A nanobody on the strand-and-loop face of a luciferase domain-containing protein

The target is a luciferase domain-containing protein from an unclassified Candidatus Rokubacteria organism, and the sequence shown may be only one domain of it. The binder is a nanobody, a single antibody domain that reaches its target mainly through three loops, CDR1, CDR2 and CDR3. Every structure here is a computed model, and every effect on binding is an estimate drawn from such models, with no experiment yet behind it.

Target sequence: MAARLNEALGGWSGVRITPMFGRWGYFVGETLFACFPLKEKERDLWIRLSTDDQARALRGGRIRPHRRFARRGWVELDVEAPEDVSRALAWLRRAHALASRTARIDEHKEA

Starting nanobody: QVQLQESGGGLVQAGGSLRLSCAASGNILVIRNMGWYRQAPGKEREFVAAIMTGDMILYADSVKGRFTISRDNAKNTVYLQMNSLKPEDTAVYYCASVIHGYWGQGTQVTVSS

Predicted complex (target, then binder):
């Protein structure tokens, strides 16, 4: 499933895909917006959402609060099959949009 | 271009504490995604802790509950607070950027029994 995620996200504006700590990390600039396990037996996709998007995602029953970083907007979603990737992409687009706004703000402050 | 400088290592008795610092110079965005790694003699370098954007913090299982990573953006510095140190924690500790491949020179931590 990692290869499908990497293939889908690789064409998105500004996305950098980097292995980190046993996971694929998905960044816009310096901003991490998702990560997914490198190991085939692990399946938990982590996605960072705005407060409002997190609340919406959690109502659907397929997405759970991140066990440690829920208060920072993180959720967990199991991706085991291609249809799970398709469902995840909607939330990943929201996370990407949030990260893109953050990256643009940081560039203005640091430039 | 980016330089990372570790400090705060030393000799400490088991059960003691040390605080490591990693000061970054050059591109200040590099501290947004920083990790601590360690290497004991004759062993491979291993992950210890990382602090990422979105306030995601990760720890190796061997240090959970004992080590705390933090960052001070104003000082361009990342810290590793190491409590309840064990002889097994003896290693050279390195800070590194997660996505850019910059590494510090390392600082020795020695925990005596």
């Amino acid at each position: 499933m990692a290869a499908r995620l990497n293939e889908a996200l690789g064409g998105w504006s500004g996305v950098r895909i980097t292995p980190m700590f046993g996971r694929w990390g998905y960044f816009v600039g310096e901003t991490l917006f998702a990560c997914f396990p490198l190991k085939e037996k692990e399946r938990d996709l982590w996605i960072r959402l705005s407060t409002d998007d997190q609340a919406r995602a959690l109502r659907g029953g397929r997405i759970r609060p991140h066990r440690r970083f829920a208060r920072r907007g993180w959720v967990e979603l199991d991706v085991e099959a291609p249809e799970d990737v398709s469902r995840a992409l909607a939330w990943l687009r929201r996370a990407h949009a949030l990260a893109s706004r953050t990256a643009r703000i940081d560039e203005h402050k640091e430039a | 271009q980016v330089q990372l400088q570790e400090s705060g290592g030393g000799l400490v008795q088991a059960g003691g504490s040390l605080r490591l610092s990693c000061a970054a110079s050059g591109n200040i965005l590099v501290i947004r995604n920083m990790g601590w790694y360690r290497q004991a003699p004759g062993k491979e370098r291993e992950f210890v802790a990382a602090i990422m954007t979105g306030d995601m913090i990760l720890y190796a299982d061997s240090v959970k509950g004992r080590f705390t990573i933090s960052r001070d953006n104003a000082k361009n510095t990342v810290y590793l607070q190491m409590n309840s140190l064990k002889p097994e924690d003896t290693a050279v500790y390195y800070c590194a950027s997660v996505i850019h491949g910059y590494w510090g020179q390392g600082t020795q931590v020695t925990v005596s029994s």

Residues are numbered sequentially along each chain. In the starting model, the nanobody covers a greasy patch on the target built from M20, F21, F27, L32, W46, F69 and W74, with charged residues around it. CDR2 supplies much of the greasy contact: M52 lies against M20, F21, F27 and L32, M56 reaches L32, W46, F69 and W74, and L58 touches F21 and W46. From CDR3, V98 meets M20 and F21, while I99 covers R16, T18, F27 and E30. CDR1 handles the acidic side of the site. There the N33 side chain hydrogen-bonds to the backbone of E30, and R32 forms a salt bridge with D106. Two framework residues, Y37 and F47, rest against F21. This design is the first baseline.

The first variant carries I57P and H100R. In the baseline, I57 in CDR2 rests against the target's F69, and H100 in CDR3 touches E30 and hydrogen-bonds to it. The pair is predicted to be harmful. The model does not place either new residue reliably, so its contacts cannot be read. Charge alone does not explain the result, since arginine should attract E30, and nothing here separates the two swaps. The baseline stays.

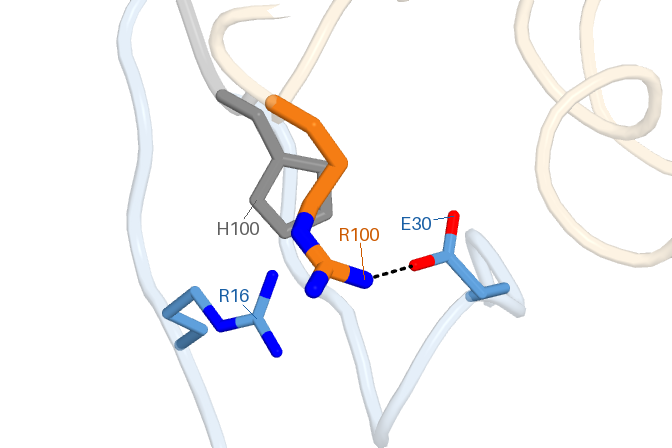
The H100R swap near target residues R16 and E30, with the old side chain in gray, the new one in orange and the target in blue. Throughout, dashed lines are the polar contacts of just the one model drawn; the text follows the consensus of the predictions, so the two can differ.

Next comes I28T, in CDR1, where I28 lies against the target's E110. The swap is predicted to be harmless, with affinity essentially unchanged. T28 now hydrogen-bonds to E110. A small polar side chain plausibly suits an acidic neighbor as well as a greasy one does, so one contact replaces the other at no clear gain. The baseline is kept.

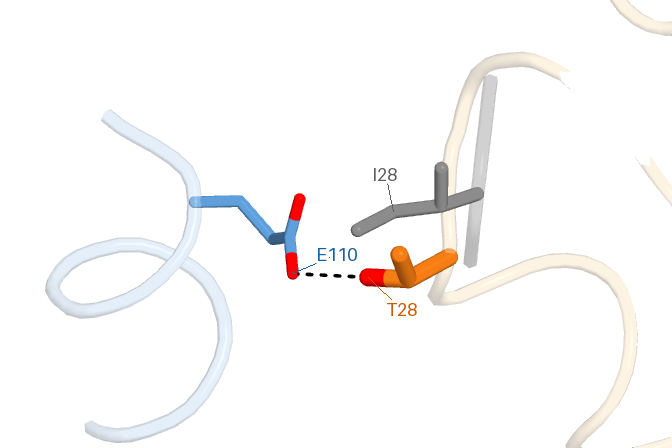
The I28T swap beside target residue E110.

I99V trims one carbon from a CDR3 residue that touches R16, T18, F27 and E30. Predicted affinity neither rises nor falls appreciably. V99 still meets R16 and F27 but no longer T18 or E30, while the binder's N33 picks up a further hydrogen bond to E30. The likely reason is that valine remains greasy enough to cover F27. The baseline does not change.

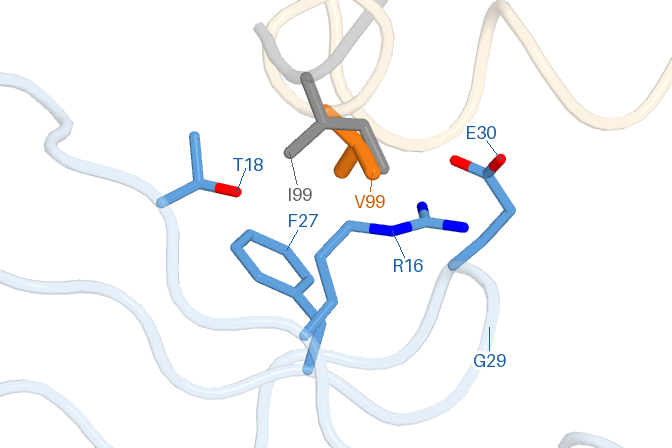
The I99V swap among target residues R16, T18, F27, G29 and E30.

In D55S, a CDR2 aspartate that forms a salt bridge with the target's R72 becomes a serine. This variant comes out level with the baseline in the prediction. S55 still touches R72, but the salt bridge is gone, as are M52's contact with L32 and I99's with T18. The inference is that this charge pair, at the edge of the site, contributes little in the model. The baseline holds.

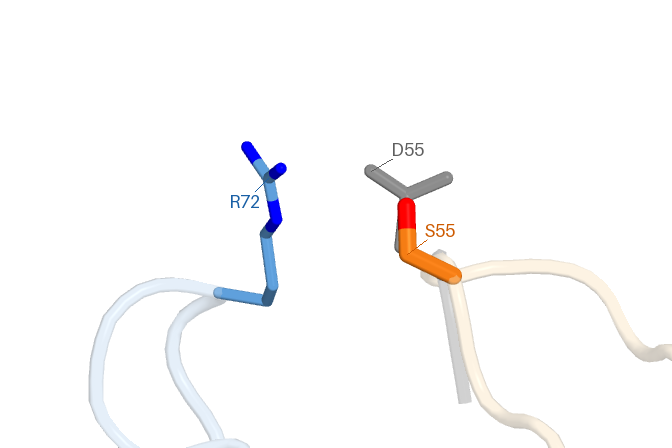
The D55S swap at target residue R72.

Another variant joins N33G to M56H. N33 supplies the side-chain hydrogen bond to the backbone of E30, and M56 sits among L32, W46, F69 and W74. Predicted affinity falls steeply. Neither new residue is placed with confidence. Glycine has no side chain with which to replace the lost hydrogen bond, and histidine is more polar than methionine in a greasy pocket, so either could be costly; the pair does not say which. The baseline remains.

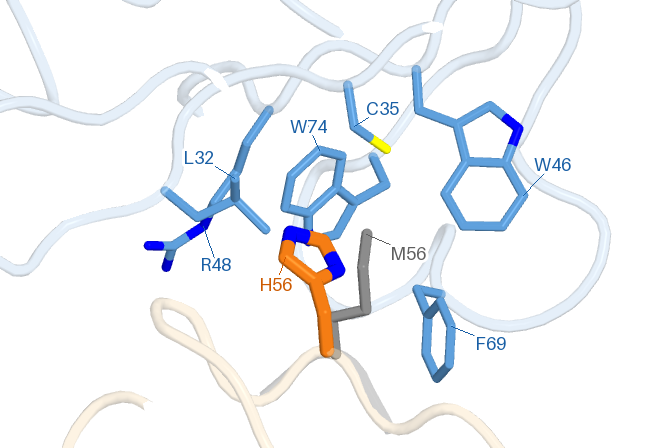
The M56H swap, laid onto the earlier design's pose, near target residues L32, C35, W46, R48, F69 and W74.

N33D and I99V are then tried together, at the residue that bonds to E30's backbone and the one that covers R16, T18, F27 and E30. The variant is predicted to be strongly harmful, and the model gives no dependable contacts for D33 or V99. Because I99V is harmless by itself against this same baseline, suspicion falls on N33D. Aspartate brings a negative charge close to the negative E30, which would be expected to repel it. The baseline is unchanged.

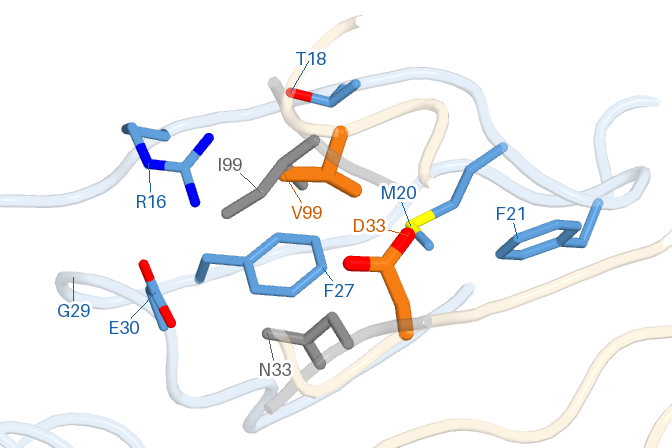
The I99V and N33D swaps around target residues R16, T18, M20, F21, F27, G29 and E30.

T53S and I99V form the next pair. T53, in CDR2, touches T31 and hydrogen-bonds through its side chain to the backbone of L32; I99 has the contacts already described. The prediction shows no real difference from the baseline. S53 bonds to the backbones of both E30 and L32, while V99 keeps only F27. N27 and N33 gain hydrogen bonds to E110 and E30, but R32 now lies near the like-charged K109. Serine keeps the hydroxyl group that T53 used, which may be why the swap is tolerated. The baseline stands.

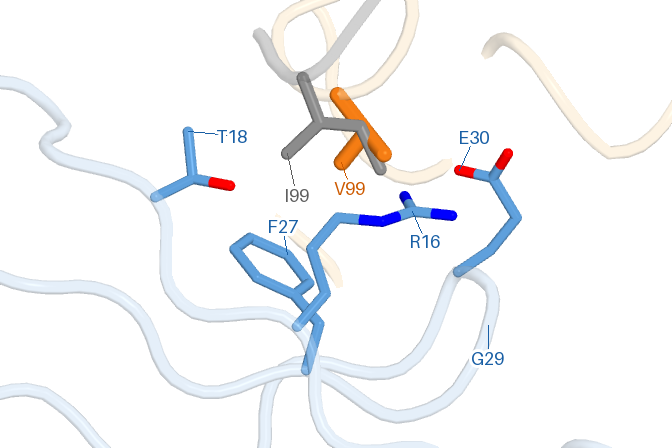
The I99V swap, made alongside T53S, near target residues R16, T18, F27, G29 and E30.

M56R and Y59I both fall in CDR2. M56 fills the space between L32, W46, F69 and W74, whereas Y59 has only slight contact with R68. The variant comes out far behind in the prediction, with neither new residue reliably placed. A likely cause is the arginine, which would put a positive charge among greasy and aromatic side chains, though Y59I is not tested separately. The baseline is retained.

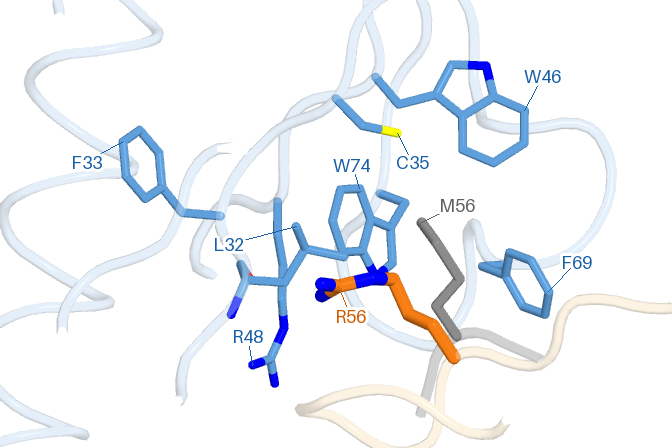
The M56R swap, laid onto the earlier design's pose, near target residues L32, F33, C35, W46, R48, F69 and W74.

I28T and T53S now appear together, replacing an isoleucine that rests against E110 and a threonine that touches T31 and bonds to the backbone of L32. This variant comes out ahead in the prediction. T28 hydrogen-bonds to E110, and S53 bonds to the backbones of E30 and L32. M56 also gains C35, although V98 loses M20 and I99 loses T18. More polar contacts at the rim may explain the gain, but since I28T alone is merely harmless and T53S is never tried alone, the credit belongs to the pair. With T28 and S53 in place, this variant becomes the new baseline.

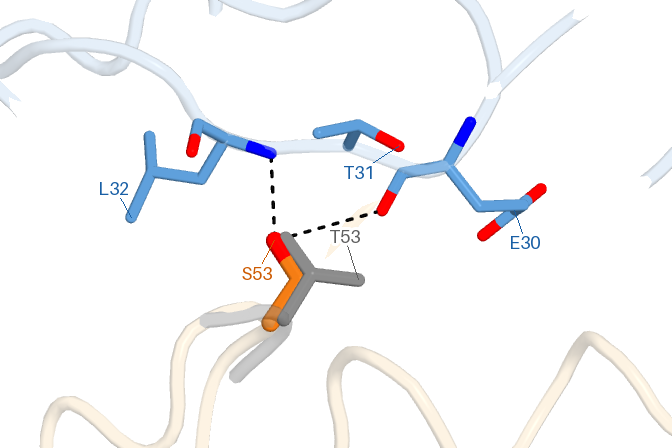
The T53S swap at target residues E30, T31 and L32.

V98W enlarges a CDR3 residue that touches F21 in the new baseline. The swap is predicted to be harmful. W98 does reach both M20 and F21, and N33 gains a hydrogen bond to E30, but M52 loses F27 and I57 loses F69. Tryptophan's bulk probably disturbs its neighbors more than its own contacts repay. The baseline is not replaced.

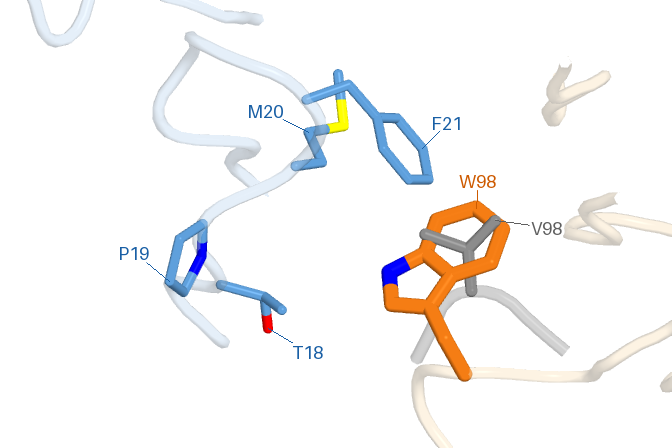
The V98W swap near target residues T18, P19, M20 and F21.

N33L returns to the CDR1 asparagine that hydrogen-bonds to the backbone of E30, this time as a single swap. Predicted affinity drops sharply, and the position of L33 is too uncertain to describe. Leucine is greasy and cannot form a side-chain hydrogen bond, so losing that link to E30 is the likely cost. The baseline is the same as before.

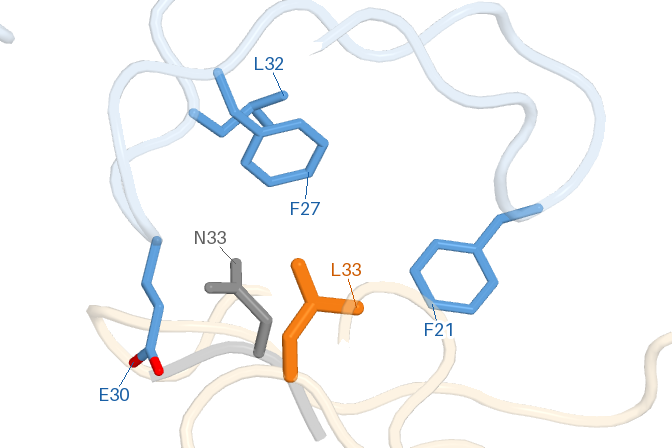
The N33L swap near target residues F21, F27, E30 and L32.

I57P and V98I are made together. I57 rests against F69, and V98 against F21. The variant is predicted to be helpful. P57 keeps the contact with F69, and I98 touches M20 as well as F21. L58 gains F69 and the backbone of D55 gains a hydrogen bond to R72; in exchange, G54 loses its backbone bond to W74, D55 its packing against R72, and M56 its contact with L32. K64 also comes near the like-charged R68. Isoleucine's extra carbon offers a little more greasy surface, a plausible part of the gain, but the two swaps are not separated. The baseline now carries P57 and I98 as well as T28 and S53.

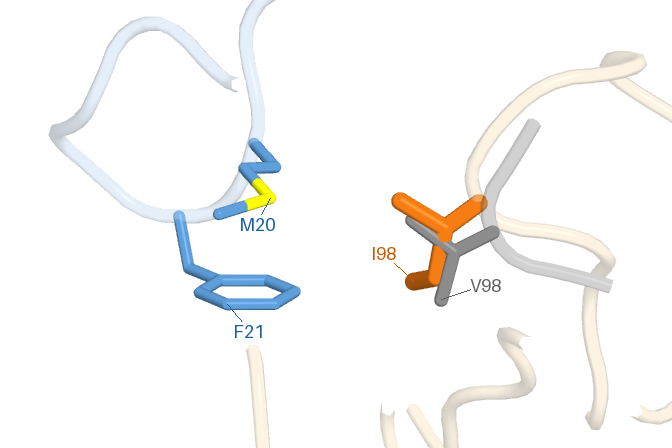
The V98I swap at target residues M20 and F21.

L29G and N33S both alter CDR1. L29 lies against E30 and E110, and N33 makes its usual bond to E30's backbone. The pair is predicted to be severely harmful, with no trustworthy placement for either new residue. Glycine removes all of L29's side-chain contact. Serine can still hydrogen-bond but is shorter than asparagine, so it may not reach; how the loss divides between them is unknown. The baseline stays put.

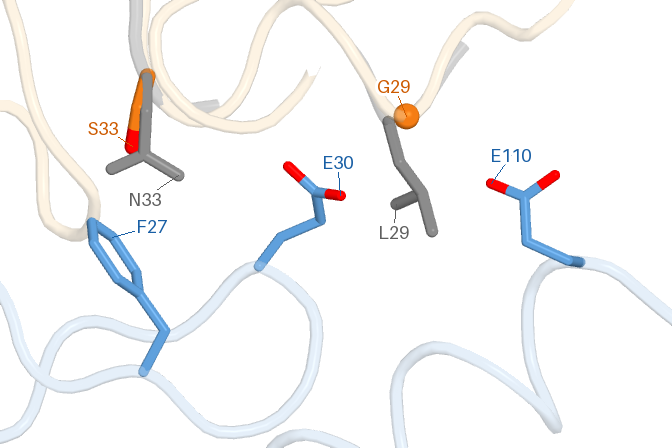
The L29G and N33S swaps, laid onto the earlier design's pose, near target residues F27, E30 and E110.

In the next variant, L58N replaces a CDR2 leucine that touches F21, W46 and F69, and I98Q replaces a CDR3 isoleucine that touches M20 and F21. It falls far behind the baseline in the prediction, and its new contacts cannot be read. Both swaps put polar side chains against greasy target residues, a poor match that probably accounts for the drop, though not for how it is shared. The baseline is left as it is.

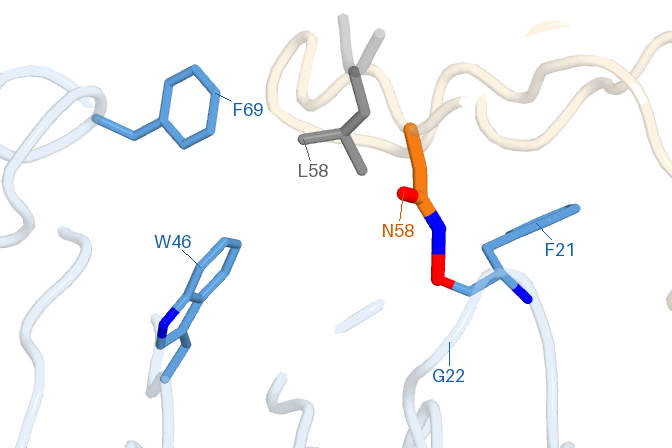
The L58N swap near target residues F21, G22, W46 and F69.

I99L keeps the size of a CDR3 isoleucine that touches R16, F27 and E30, but changes its shape. The prediction puts it behind the baseline. L99 touches T18, F27 and E30 and gives up R16, while L58 loses F69 and I98 loses M20. Since leucine is just as greasy, shape is the likelier reason. The baseline does not move.

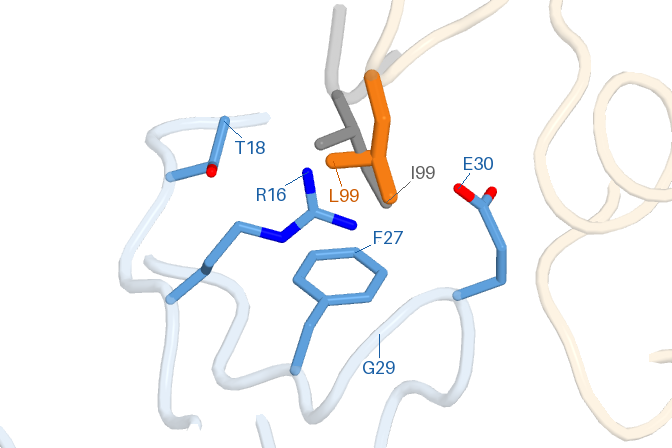
The I99L swap among target residues R16, T18, F27, G29 and E30.

I99L then appears with H100R, which replaces the histidine that touches and hydrogen-bonds to E30. Predicted affinity falls by a wide margin, further than with I99L alone, so H100R seems to add harm here. Yet R100 forms salt bridges with both E30 and E110, and N27, N33 and D55 gain contacts with E110, E30 and R72. Against that, T28 loses E110, L29 loses E30, and M52 loses F21. The new charge pairs may come at the expense of neighboring contacts. The baseline persists.

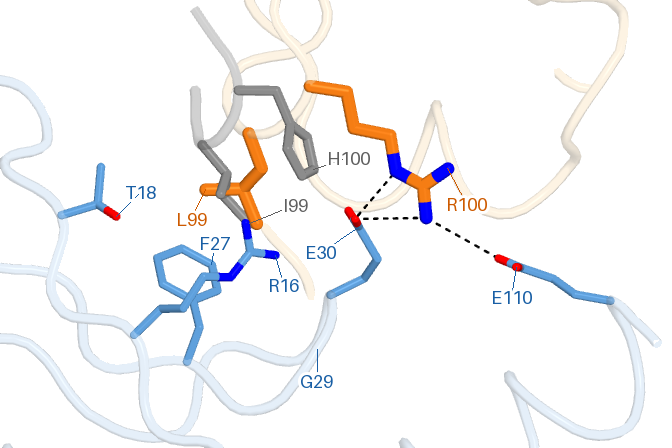
The I99L and H100R swaps near target residues R16, T18, F27, G29, E30 and E110.

T28F and P57K change two residues at the rim: T28, which hydrogen-bonds to E110, and P57, which rests against F69. The pair is predicted to be harmless. F28 settles on no lasting partner and K57 has only slight contact with F69. That the prediction hardly shifts suggests that neither original contact matters much, unless the two effects cancel. The baseline is unaltered.

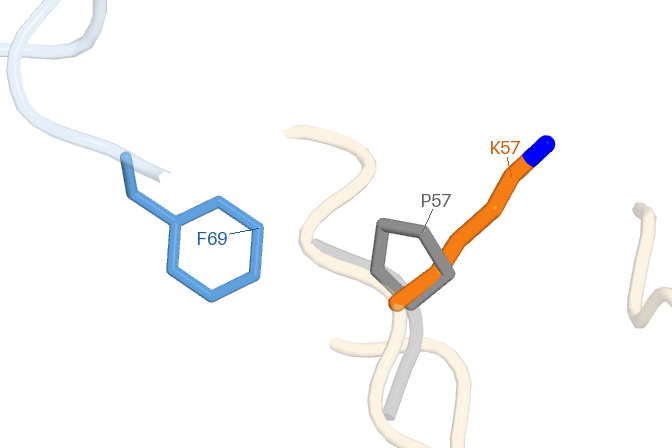
The P57K swap at target residue F69.

M52L exchanges one greasy CDR2 side chain for another, at a residue touching M20, F21, F27 and L32. Predicted affinity rises. L52 keeps M20, F21 and L32 but lets go of F27, which N33 now touches. Leucine is less flexible than methionine, so it may lose less freedom on settling into the patch. As a single swap, M52L earns this gain itself, and L52 joins the baseline.

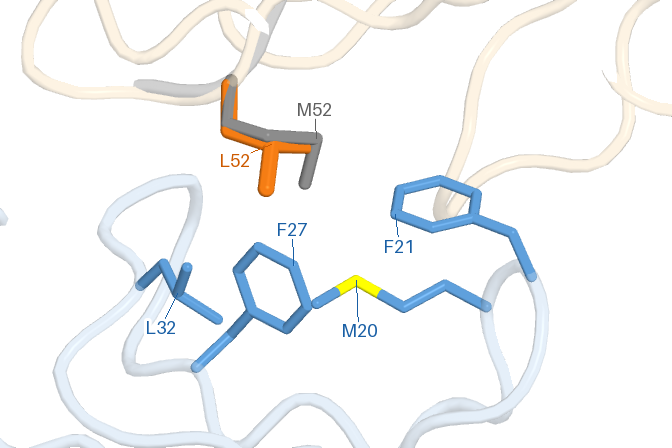
The M52L swap near target residues M20, F21, F27 and L32.

That variant is the overall best. It differs from the starting design by I28T, M52L, T53S, I57P and V98I, and is predicted to bind far better, though confidence in its modeled interface is only moderate.

Best design: QVQLQESGGGLVQAGGSLRLSCAASGNTLVIRNMGWYRQAPGKEREFVAAILSGDMPLYADSVKGRFTISRDNAKNTVYLQMNSLKPEDTAVYYCASIIHGYWGQGTQVTVSS

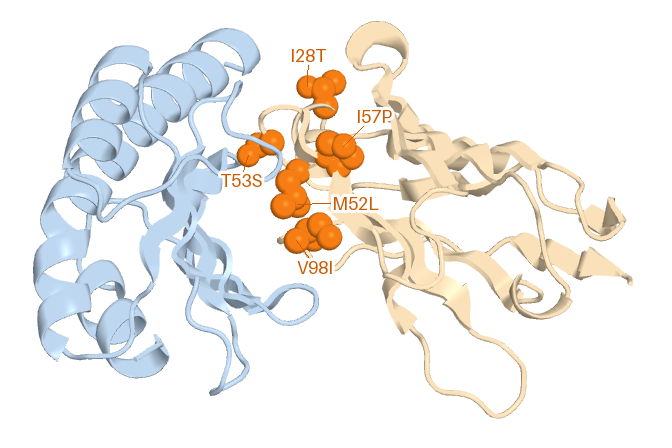
The whole complex, with the target in pale blue, the nanobody in pale orange and the swapped side chains I28T, M52L, T53S, I57P and V98I as orange spheres.

What this target wants, as far as the predictions go, is a greasy center with precise polar contacts beside it. The center faces M20, F21, F27, L32, W46, F69 and W74. At position 52, leucine is favored over methionine. Methionine at 56 and leucine at 58 look worth keeping, since every variant with a polar or charged replacement there falls far behind, though always with a second swap. Position 98 favors a mid-sized greasy residue: tryptophan is harmful alone, glutamine appears in a failed pair, and isoleucine in a successful one. At 99, isoleucine or valine is favored over leucine.

Beside E30, asparagine at 33 is the clearest requirement. Glycine, aspartate, leucine and serine all accompany steep predicted losses, and leucine does so alone. Histidine at 100 is the safer choice, because arginine appears only in losing variants, even where it forms salt bridges. L29 also seems worth keeping, on the weaker evidence of one pair. Serine at 53 fits well beside the backbones of E30 and L32.

The rim is more forgiving. Position 28 accepts isoleucine or threonine, and 55 accepts serine despite the lost salt bridge. Position 57 gives mixed signals, with proline in both a losing and a winning pair. The predictions therefore favor avoiding polar or charged groups against the greasy center, oversized side chains at 98, and any change to N33.